Student: The target is arsenate reductase from Pirellulaceae: MADCIPSRVSVPNQIPIMTTIYHNPRCSKSRAAVELLRSHQIEFDIVKYLEDPPSEKELAKIVKMLGITPEQLVRKKEKRFNEMELGDQVMSDKQWIAILAANPSLIERPIVVHQGKAAIGRPTENITELLGQ

The starting minibinder is: MEAEIEELEDDFDDLIDQYDEEEFLNFLITEMRKKGLRNLSGRDIRRLRSIIRAARRNEPDYEALDRKRREFRRFLRELFRRRRQQ

In silico complex, binder last:
């Protein structure tokens, strides 16, 4: 009869993953940001935000880290933006966050969150600057 | 000039699948004219249409789409260079 006793529980000296990219694989700038993170040998999480949309709470944290308004995160050339006639409306920051959460195709990308700071990879050099902080 | 090219490349990448071929061609021509490319020849327009058509045929092959985006970028560089020399 074999006793299965854990002989060892180790607490590894792990560096937690401090980097997330909000990624759209169809977007060339978003793919460039992934390659940039890989070239710097950074471990990162990928959130495909069209499949896993950020919540309103997550978006509020993201725009705060970016230092922008929620409206500045909106892709105004999207067909969805025009269909909803959003260009004719004056909205609060809270309303814009709700719209982005409900319509993730409107979210500008890529967004990289790195060690509590964030940047939009347009141009891609913004990510390089973020990583060099 | 590079900032204008990047904006047009972004429009190409981001919007090519949201409009039909003719709508997208007209959208890009409009955006190109806003950036000062107002003397587009029939040959220029046929070239642009060919790039758009080829890119749409290969979705969602991202490597093929990137090749067509780079072809579009080269096309834009030729047009902006021509404008500066006129």
């Amino acid at each position: 009869m074999a006793d299965c006793i854990p002989s060892r529980v180790s607490v590894p000296n792990q560096i937690p993953i401090m980097t997330t990219i909000y990624h759209n694989p169809r977007c060339s700038k978003s793919r460039a940001a992934v390659e940039l993170l890989r070239s710097h040998q950074i471990e990162f999480d990928i959130v495909k935000y069209l499949e896993d949309p950020p919540s309103e709470k997550e978006l509020a944290k993201i725009v705060k880290m970016l230092g922008i308004t929620p409206e500045q995160l909106v892709r105004k050339k999207e067909k969805r933006f025009n269909e909803m006639e959003l260009g004719d409306q004056v909205m609060s920051d809270k309303q814009w966050i709700a719209i982005l959460a409900a319509n993730p195709s409107l979210i500008e990308r890529p967004i990289v969150v790195h060690q509590g700071k964030a940047a939009i990879g347009r141009p891609t050099e913004n990510i390089t600057e973020l990583l060099g902080q | 000039m590079e900032a204008e090219i990047e904006e047009l490349e972004d429009d190409f990448d981001d919007l090519i699948d949201q409009y039909d071929e003719e709508e997208f061609l007209n959208f890009l021509i409009t955006e190109m004219r806003k950036k000062g490319l107002r003397n587009l020849s029939g040959r220029d327009i046929r070239r642009l249409r060919s790039i758009i058509r080829a890119a749409r045929r290969n979705e969602p092959d991202y490597e093929a789409l990137d090749r067509k985006r780079r072809e579009f970028r080269r096309f834009l560089r030729e047009l902006f260079r021509r404008r500066r020399q006129q």

Tutor: Everything we say about structures and binding comes from computational prediction, not measurement.

Student: What does Asp13Glu do in the binder's first helix?

Tutor: It is predicted to improve binding, and becomes the running best. Asp13 only hydrogen-bonds to the target's Ser28. Glu13 keeps that bond, adds others involving Ser28's backbone and Arg26, and rests against Cys27 and Ser28. Its extra carbon probably supplies the reach.

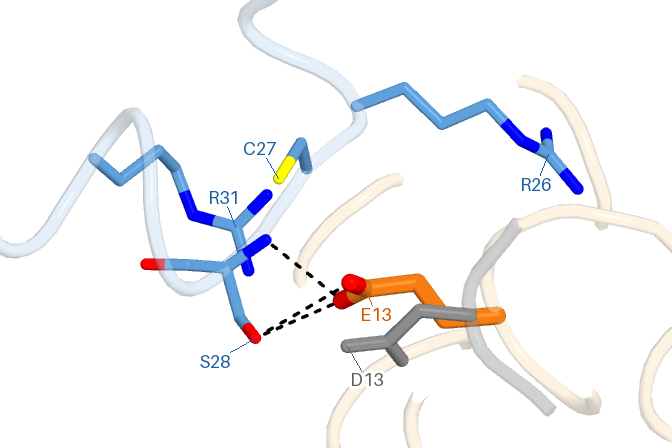
Asp13Glu is shown with the old side chain gray, the new one orange, and target Arg26, Cys27, Ser28 and Arg31 blue. In every panel, a dashed line is a polar contact in that particular model; only those that persist from model to model count as bonds in the text.

Student: What about Tyr19Glu, in the following loop, with Glu31Asp in the second helix?

Tutor: Predicted binding is weaker, so neither stays. Tyr19 lies against the target's Lys79, whereas Glu19 finds no lasting partner. Asp31 preserves the salt bridge to target Lys77, but binder Asp11 and Leu15 stop packing there. Losing the ring may matter, though the swaps aren't separated.

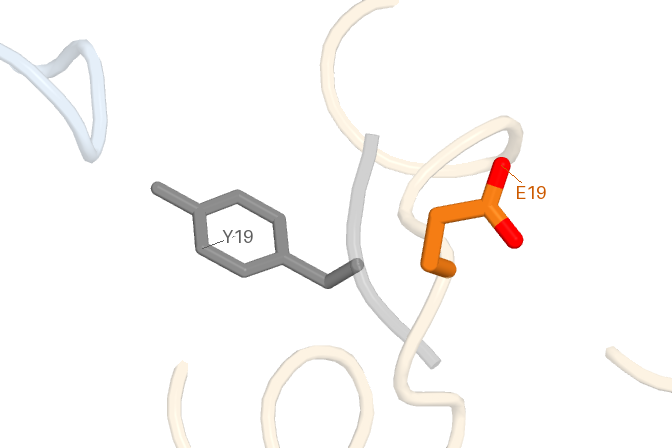
Tyr19Glu is shown with the old binder overlaid on the new pose and no target residue near enough to draw.

Student: And Glu59Val in the third helix, with Arg77Glu in the fourth?

Tutor: Computed binding goes up, and both join the running best. Valine gives up Glu59's packing and salt bridge with target Arg26, and binder position 77 has no steady contact either way. These contacts don't explain the gain.

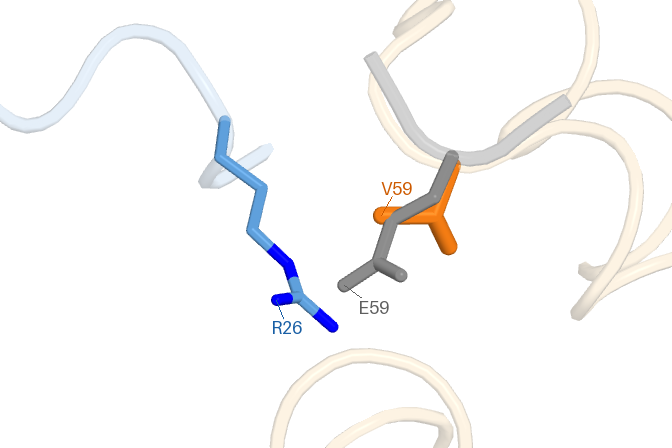
Glu59Val is shown beside target Arg26.

Student: How do Leu15Phe and Asp17Gln fare, at the first helix's end and in the loop?

Tutor: They are expected to reduce affinity and are dropped. Phe15 touches the target's Glu78 as well as Lys77, but neutral Gln17 only leans on target Arg26, where Asp17 makes a salt bridge. Binder Glu7 also loses its bridge to Lys77. The lost charge pairs may outweigh the added packing.

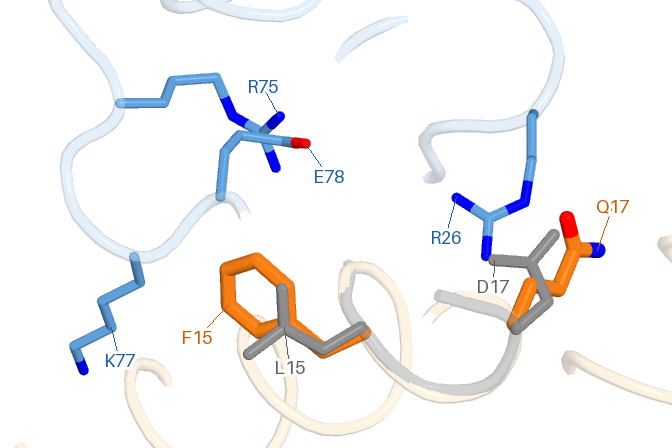
Leu15Phe and Asp17Gln are shown with target Arg26, Arg75, Lys77 and Glu78.

Student: What comes of Thr30Arg in the second helix and Leu65Met in the fourth?

Tutor: Predicted binding is about the same, and the running best stands. Neither side chain at position 30 engages the target, and Met65 loses only Leu65's faint touch on target Arg26.

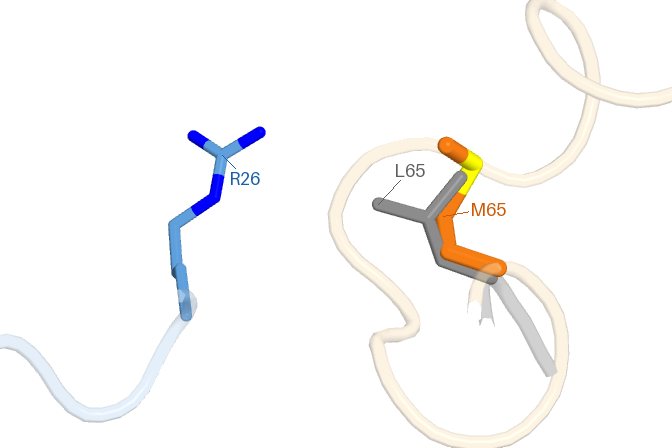
Leu65Met is shown near target Arg26.

Student: And Asp10Asn in the first helix, with Arg69Asp in the fourth?

Tutor: The design is predicted to bind far worse and is discarded. No reliable bound arrangement emerges. In the running best, Asp10 forms salt bridges with the target's Lys29 and Arg122, while Arg69 just grazes its Ser28. Neutralizing Asp10 is the natural suspect, but the charge reversal at 69 could contribute.

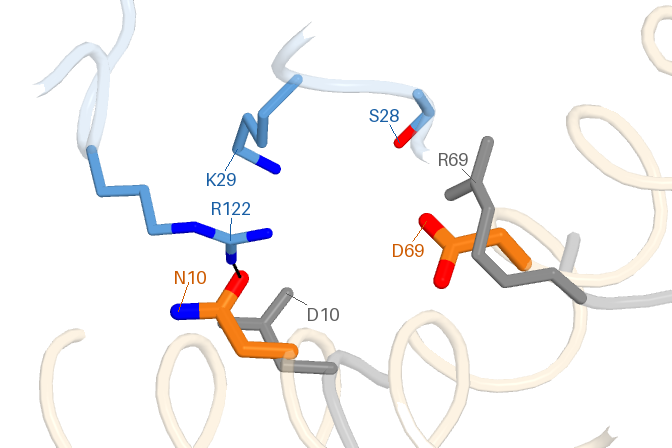
Asp10Asn and Arg69Asp are shown with target Ser28, Lys29 and Arg122.

Student: What does Tyr62Ile do in the fourth helix?

Tutor: Computed binding hardly moves, so Tyr62 stays. Isoleucine packs against the target's Pro25 and Arg26 just as tyrosine does, suggesting that a nonpolar surface is enough here without the ring or hydroxyl.

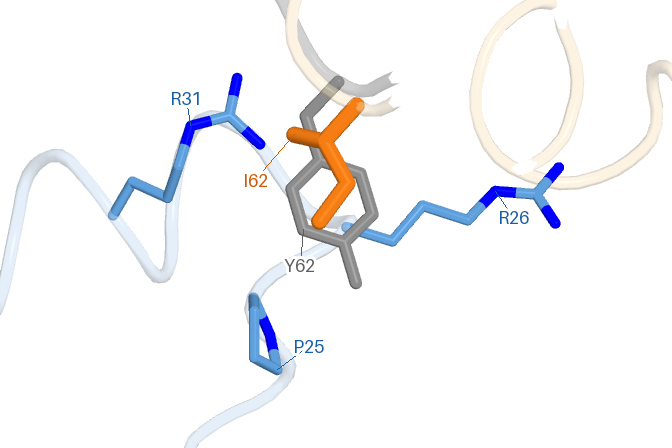
Tyr62Ile is shown with target Pro25, Arg26 and Arg31.

Student: What about Asp14Trp, in the first helix?

Tutor: This swap is expected to enhance affinity, and it enters the running best. Asp14 forms salt bridges with the target's Arg75 and Arg109. Trp14 instead packs against target Asn24, Arg26 and Leu50, and hydrogen-bonds to Glu78 and, through its backbone, Arg26. Binder Asp10 takes over both arginines, releasing target Lys29 and approaching the like-charged Glu108. The binder seems to gain a broad packing surface while still pairing those arginines.

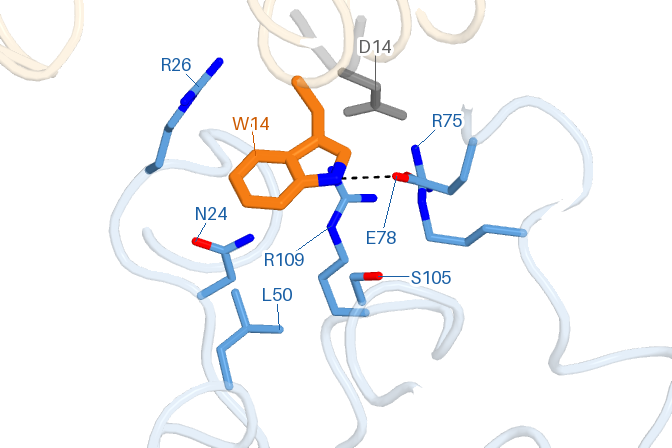
Asp14Trp is shown with target Asn24, Arg26, Leu50, Arg75, Glu78, Ser105 and Arg109.

Student: And Glu7Ala with Leu15Gln, in the same helix?

Tutor: Predicted binding is much weaker, so both are left behind. Ala7 cannot keep Glu7's salt bridge to target Lys77. Leu15 sits against the target's Lys77 and Glu78, but polar Gln15 merely brushes that loop, and binder Trp14 loses contact with target Leu50. Either swap could be loosening the helix's fit.

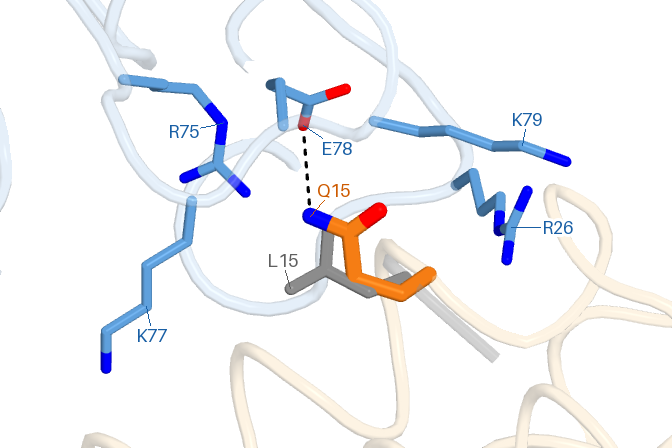
Leu15Gln is shown with target Arg26, Arg75, Lys77, Glu78 and Lys79.

Student: How about Leu15Arg with Tyr62Val?

Tutor: Computed binding goes down sharply, and neither is kept. Arg15 gains a salt bridge to target Glu78 and a hydrogen bond to Lys77's backbone, but brings positive charge near Arg75. Val62 touches target Arg31 instead of Pro25 and Arg26. Repulsion and lost packing are both plausible causes.

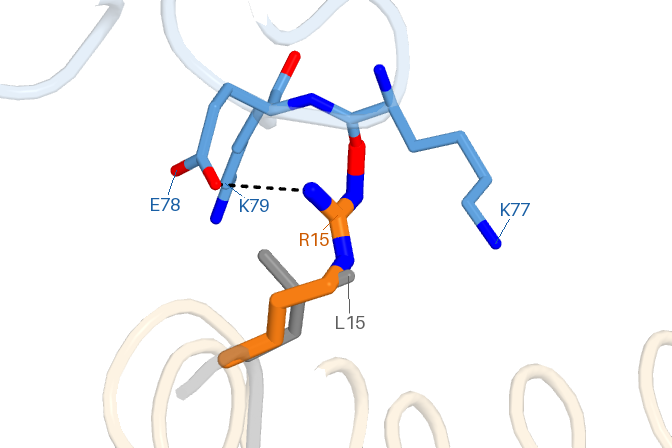
Leu15Arg is shown with target Lys77, Glu78 and Lys79.

Student: What happens with Tyr62Leu?

Tutor: The design is predicted to bind about equally well, leaving the running best unchanged. Leucine covers the target's Pro25 and Arg26 as tyrosine does, again suggesting that the ring is dispensable.

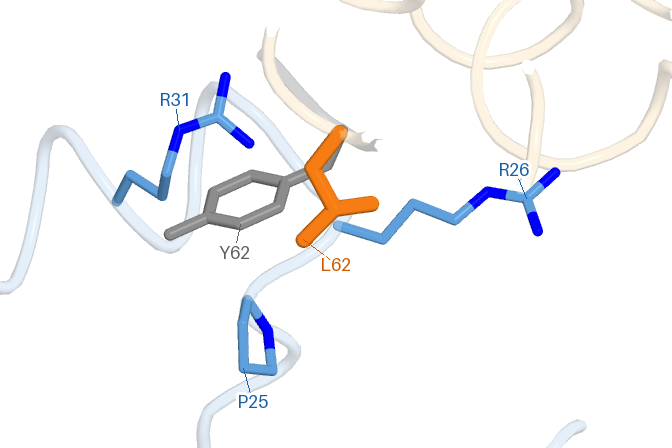
Tyr62Leu is shown with target Pro25, Arg26 and Arg31.

Student: And Phe12Leu, in the first helix, together with Tyr62Ile?

Tutor: The pair is predicted to improve binding and carries forward. Ile62 retains the target's Pro25 and Arg26 and adds Arg31, while neither residue at binder position 12 makes steady contact. Tyr62Ile alone makes little difference in the earlier design, so Leu12 may help indirectly, but that comparison lacks Trp14 and cannot settle the credit.

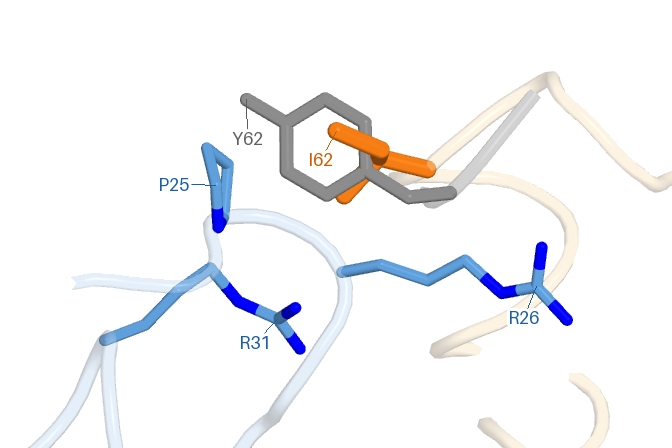
Tyr62Ile is shown against target Pro25, Arg26 and Arg31.

Student: What about Thr30Arg with Ser50Arg, in the third helix?

Tutor: Predicted binding is essentially unchanged, and neither is adopted. Both positions lack steady target contacts before and after, so the added charges probably sit too far away to matter.

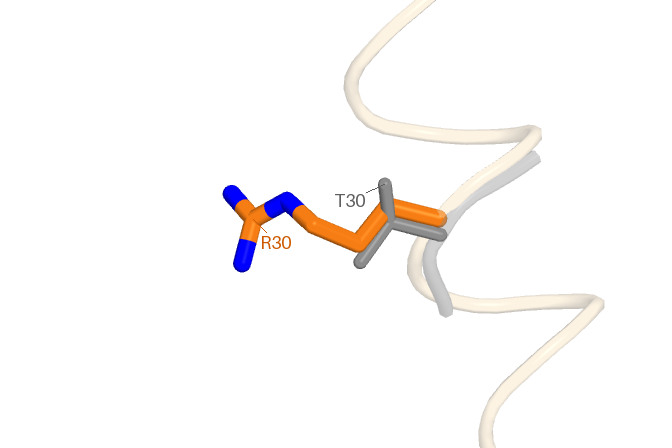
Thr30Arg is shown with no target residue close enough to draw.

Student: What does Asp11Gly do in the first helix?

Tutor: Computed binding stays about level, and the running best keeps Asp11. Glycine loses the salt bridge to target Lys77, but binder Glu7 forms one and binder Glu31 packs against that lysine. Nearby acids appear able to cover for each other.

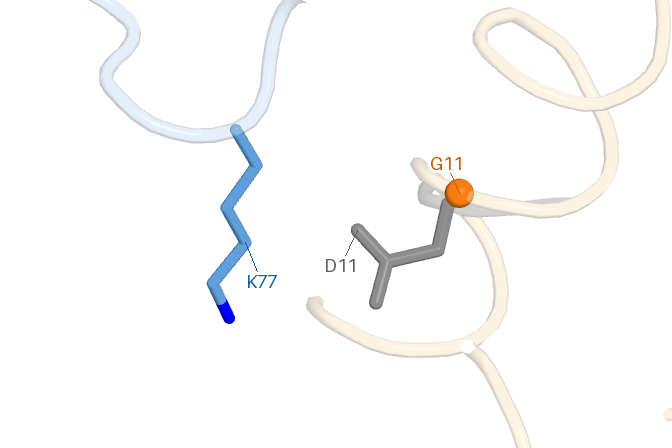
Asp11Gly is shown beside target Lys77.

Student: And Ile16Val, just after that helix's Leu15, with Leu25Phe in the second helix?

Tutor: Together they are expected to enhance affinity, and both go into the running best. Val16, like Ile16, only skims target Arg26, and binder position 25 has no lasting target contact either way. Better packing within the binder is conceivable, but the contacts offer no explanation.

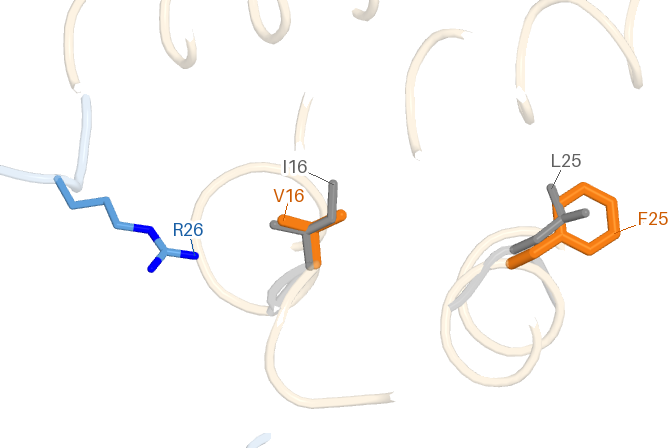
Ile16Val and Leu25Phe are shown with target Arg26.

Student: How does Glu13Tyr fare?

Tutor: It is predicted to impair binding severely, so Glu13 stays. In the running best, the glutamate packs along the target's Arg26, Cys27 and Ser28, hydrogen-bonds to Ser28's side chain and backbone, and forms a salt bridge with Arg31. Tyr13 keeps only its backbone bond to Arg26. A bulky neutral ring apparently cannot replace that carboxylate.

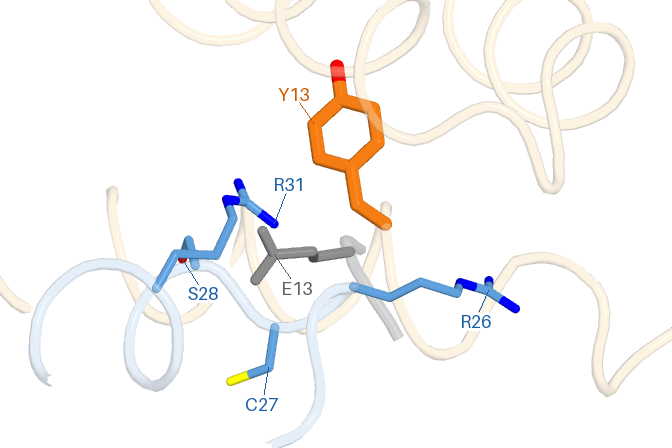
Glu13Tyr is shown with target Arg26, Cys27, Ser28 and Arg31.

Student: And Glu13Ala with Arg69Trp?

Tutor: Predicted binding is far weaker, and both are set aside. The binder has no convincing placement on the target. Alanine removes the carboxylate serving target Ser28 and Arg31, and tryptophan adds bulk where binder Arg69 rests on Ser28. Either could disrupt this patch.

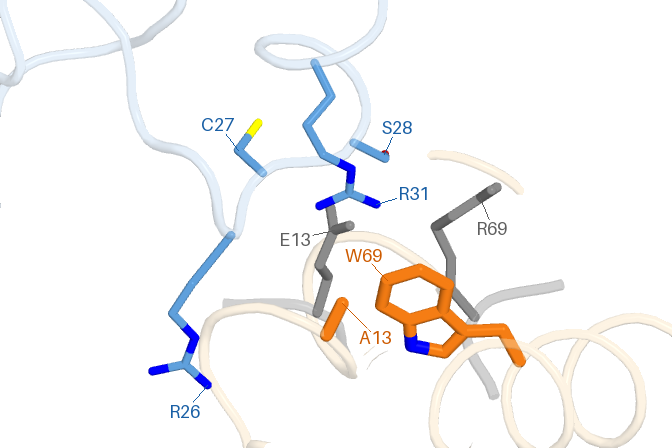
Glu13Ala and Arg69Trp are shown with target Arg26, Cys27, Ser28 and Arg31.

Student: What about Glu13Asp with Ile62Leu?

Tutor: Computed binding goes down a long way, and the running best holds. Asp13 retains hydrogen bonds to target Arg26 and Ser28 but loses the packing, the bond to Ser28's backbone and the Arg31 salt bridge. Leu62 touches target Arg26 instead of Pro25 and Arg31. Since leucine is tolerated earlier and Asp13Glu helps by itself, the shorter acid is the likelier cause.

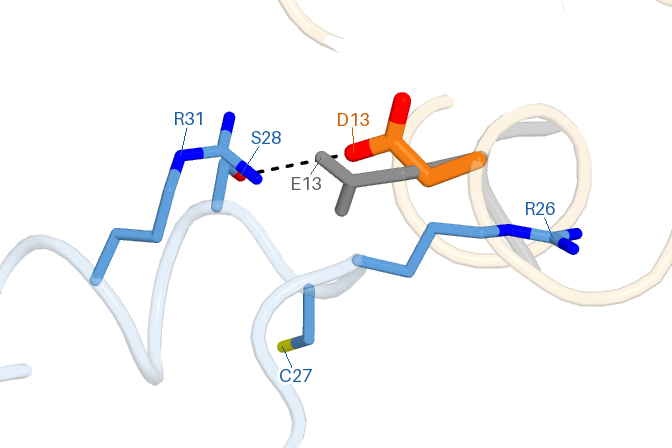
Glu13Asp is shown with target Arg26, Cys27, Ser28 and Arg31.

Student: Which design is best overall?

Tutor: The one carrying Phe12Leu, Asp13Glu, Asp14Trp, Ile16Val, Leu25Phe, Glu59Val, Tyr62Ile and Arg77Glu. It is predicted to bind far better than the start, with a confidently modelled interface: MEAEIEELEDDLEWLVDQYDEEEFFNFLITEMRKKGLRNLSGRDIRRLRSIIRAARRNVPDIEALDRKRREFRRFLEELFRRRRQQ

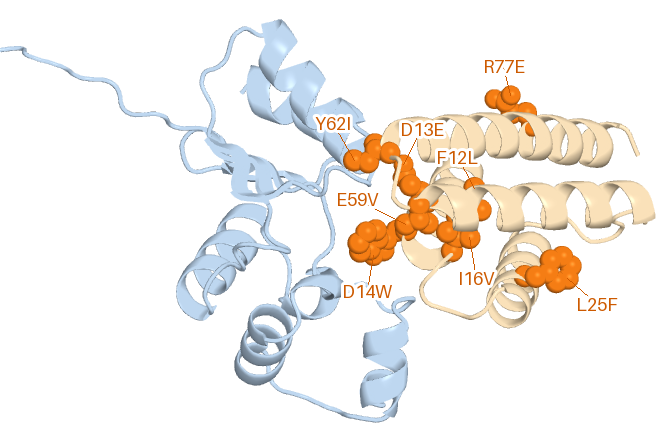
The whole final complex is shown with the target pale blue, the binder pale orange, and side chains that differ from the start as orange spheres.

Student: So what does this target want from a binder?

Tutor: The predictions favor a first helix that sets acids and nonpolar side chains against a largely positive surface. The clearest preferences are glutamate at binder position 13, long enough to engage target Ser28 and Arg31, and tryptophan at 14, against target Arg26 and Leu50. Asp10 pairs with the target's Arg75, Arg109 and Arg122, and Leu15 covers its Lys77 and Glu78.

Around these, the favored design has Asp17 pairing with target Arg26, Tyr19 against target Lys79, and acids near target Lys77, though Asp11 is individually dispensable. Binder position 62 accepts tyrosine, isoleucine or leucine near target Pro25, with isoleucine in the best design.

The predictions argue against shortening Glu13 or replacing it with tyrosine. More tentatively, because these swaps come in pairs, they disfavor neutralizing Asp10 or Asp17, putting glutamine, arginine or phenylalanine at 15, and replacing Tyr19 or Arg69.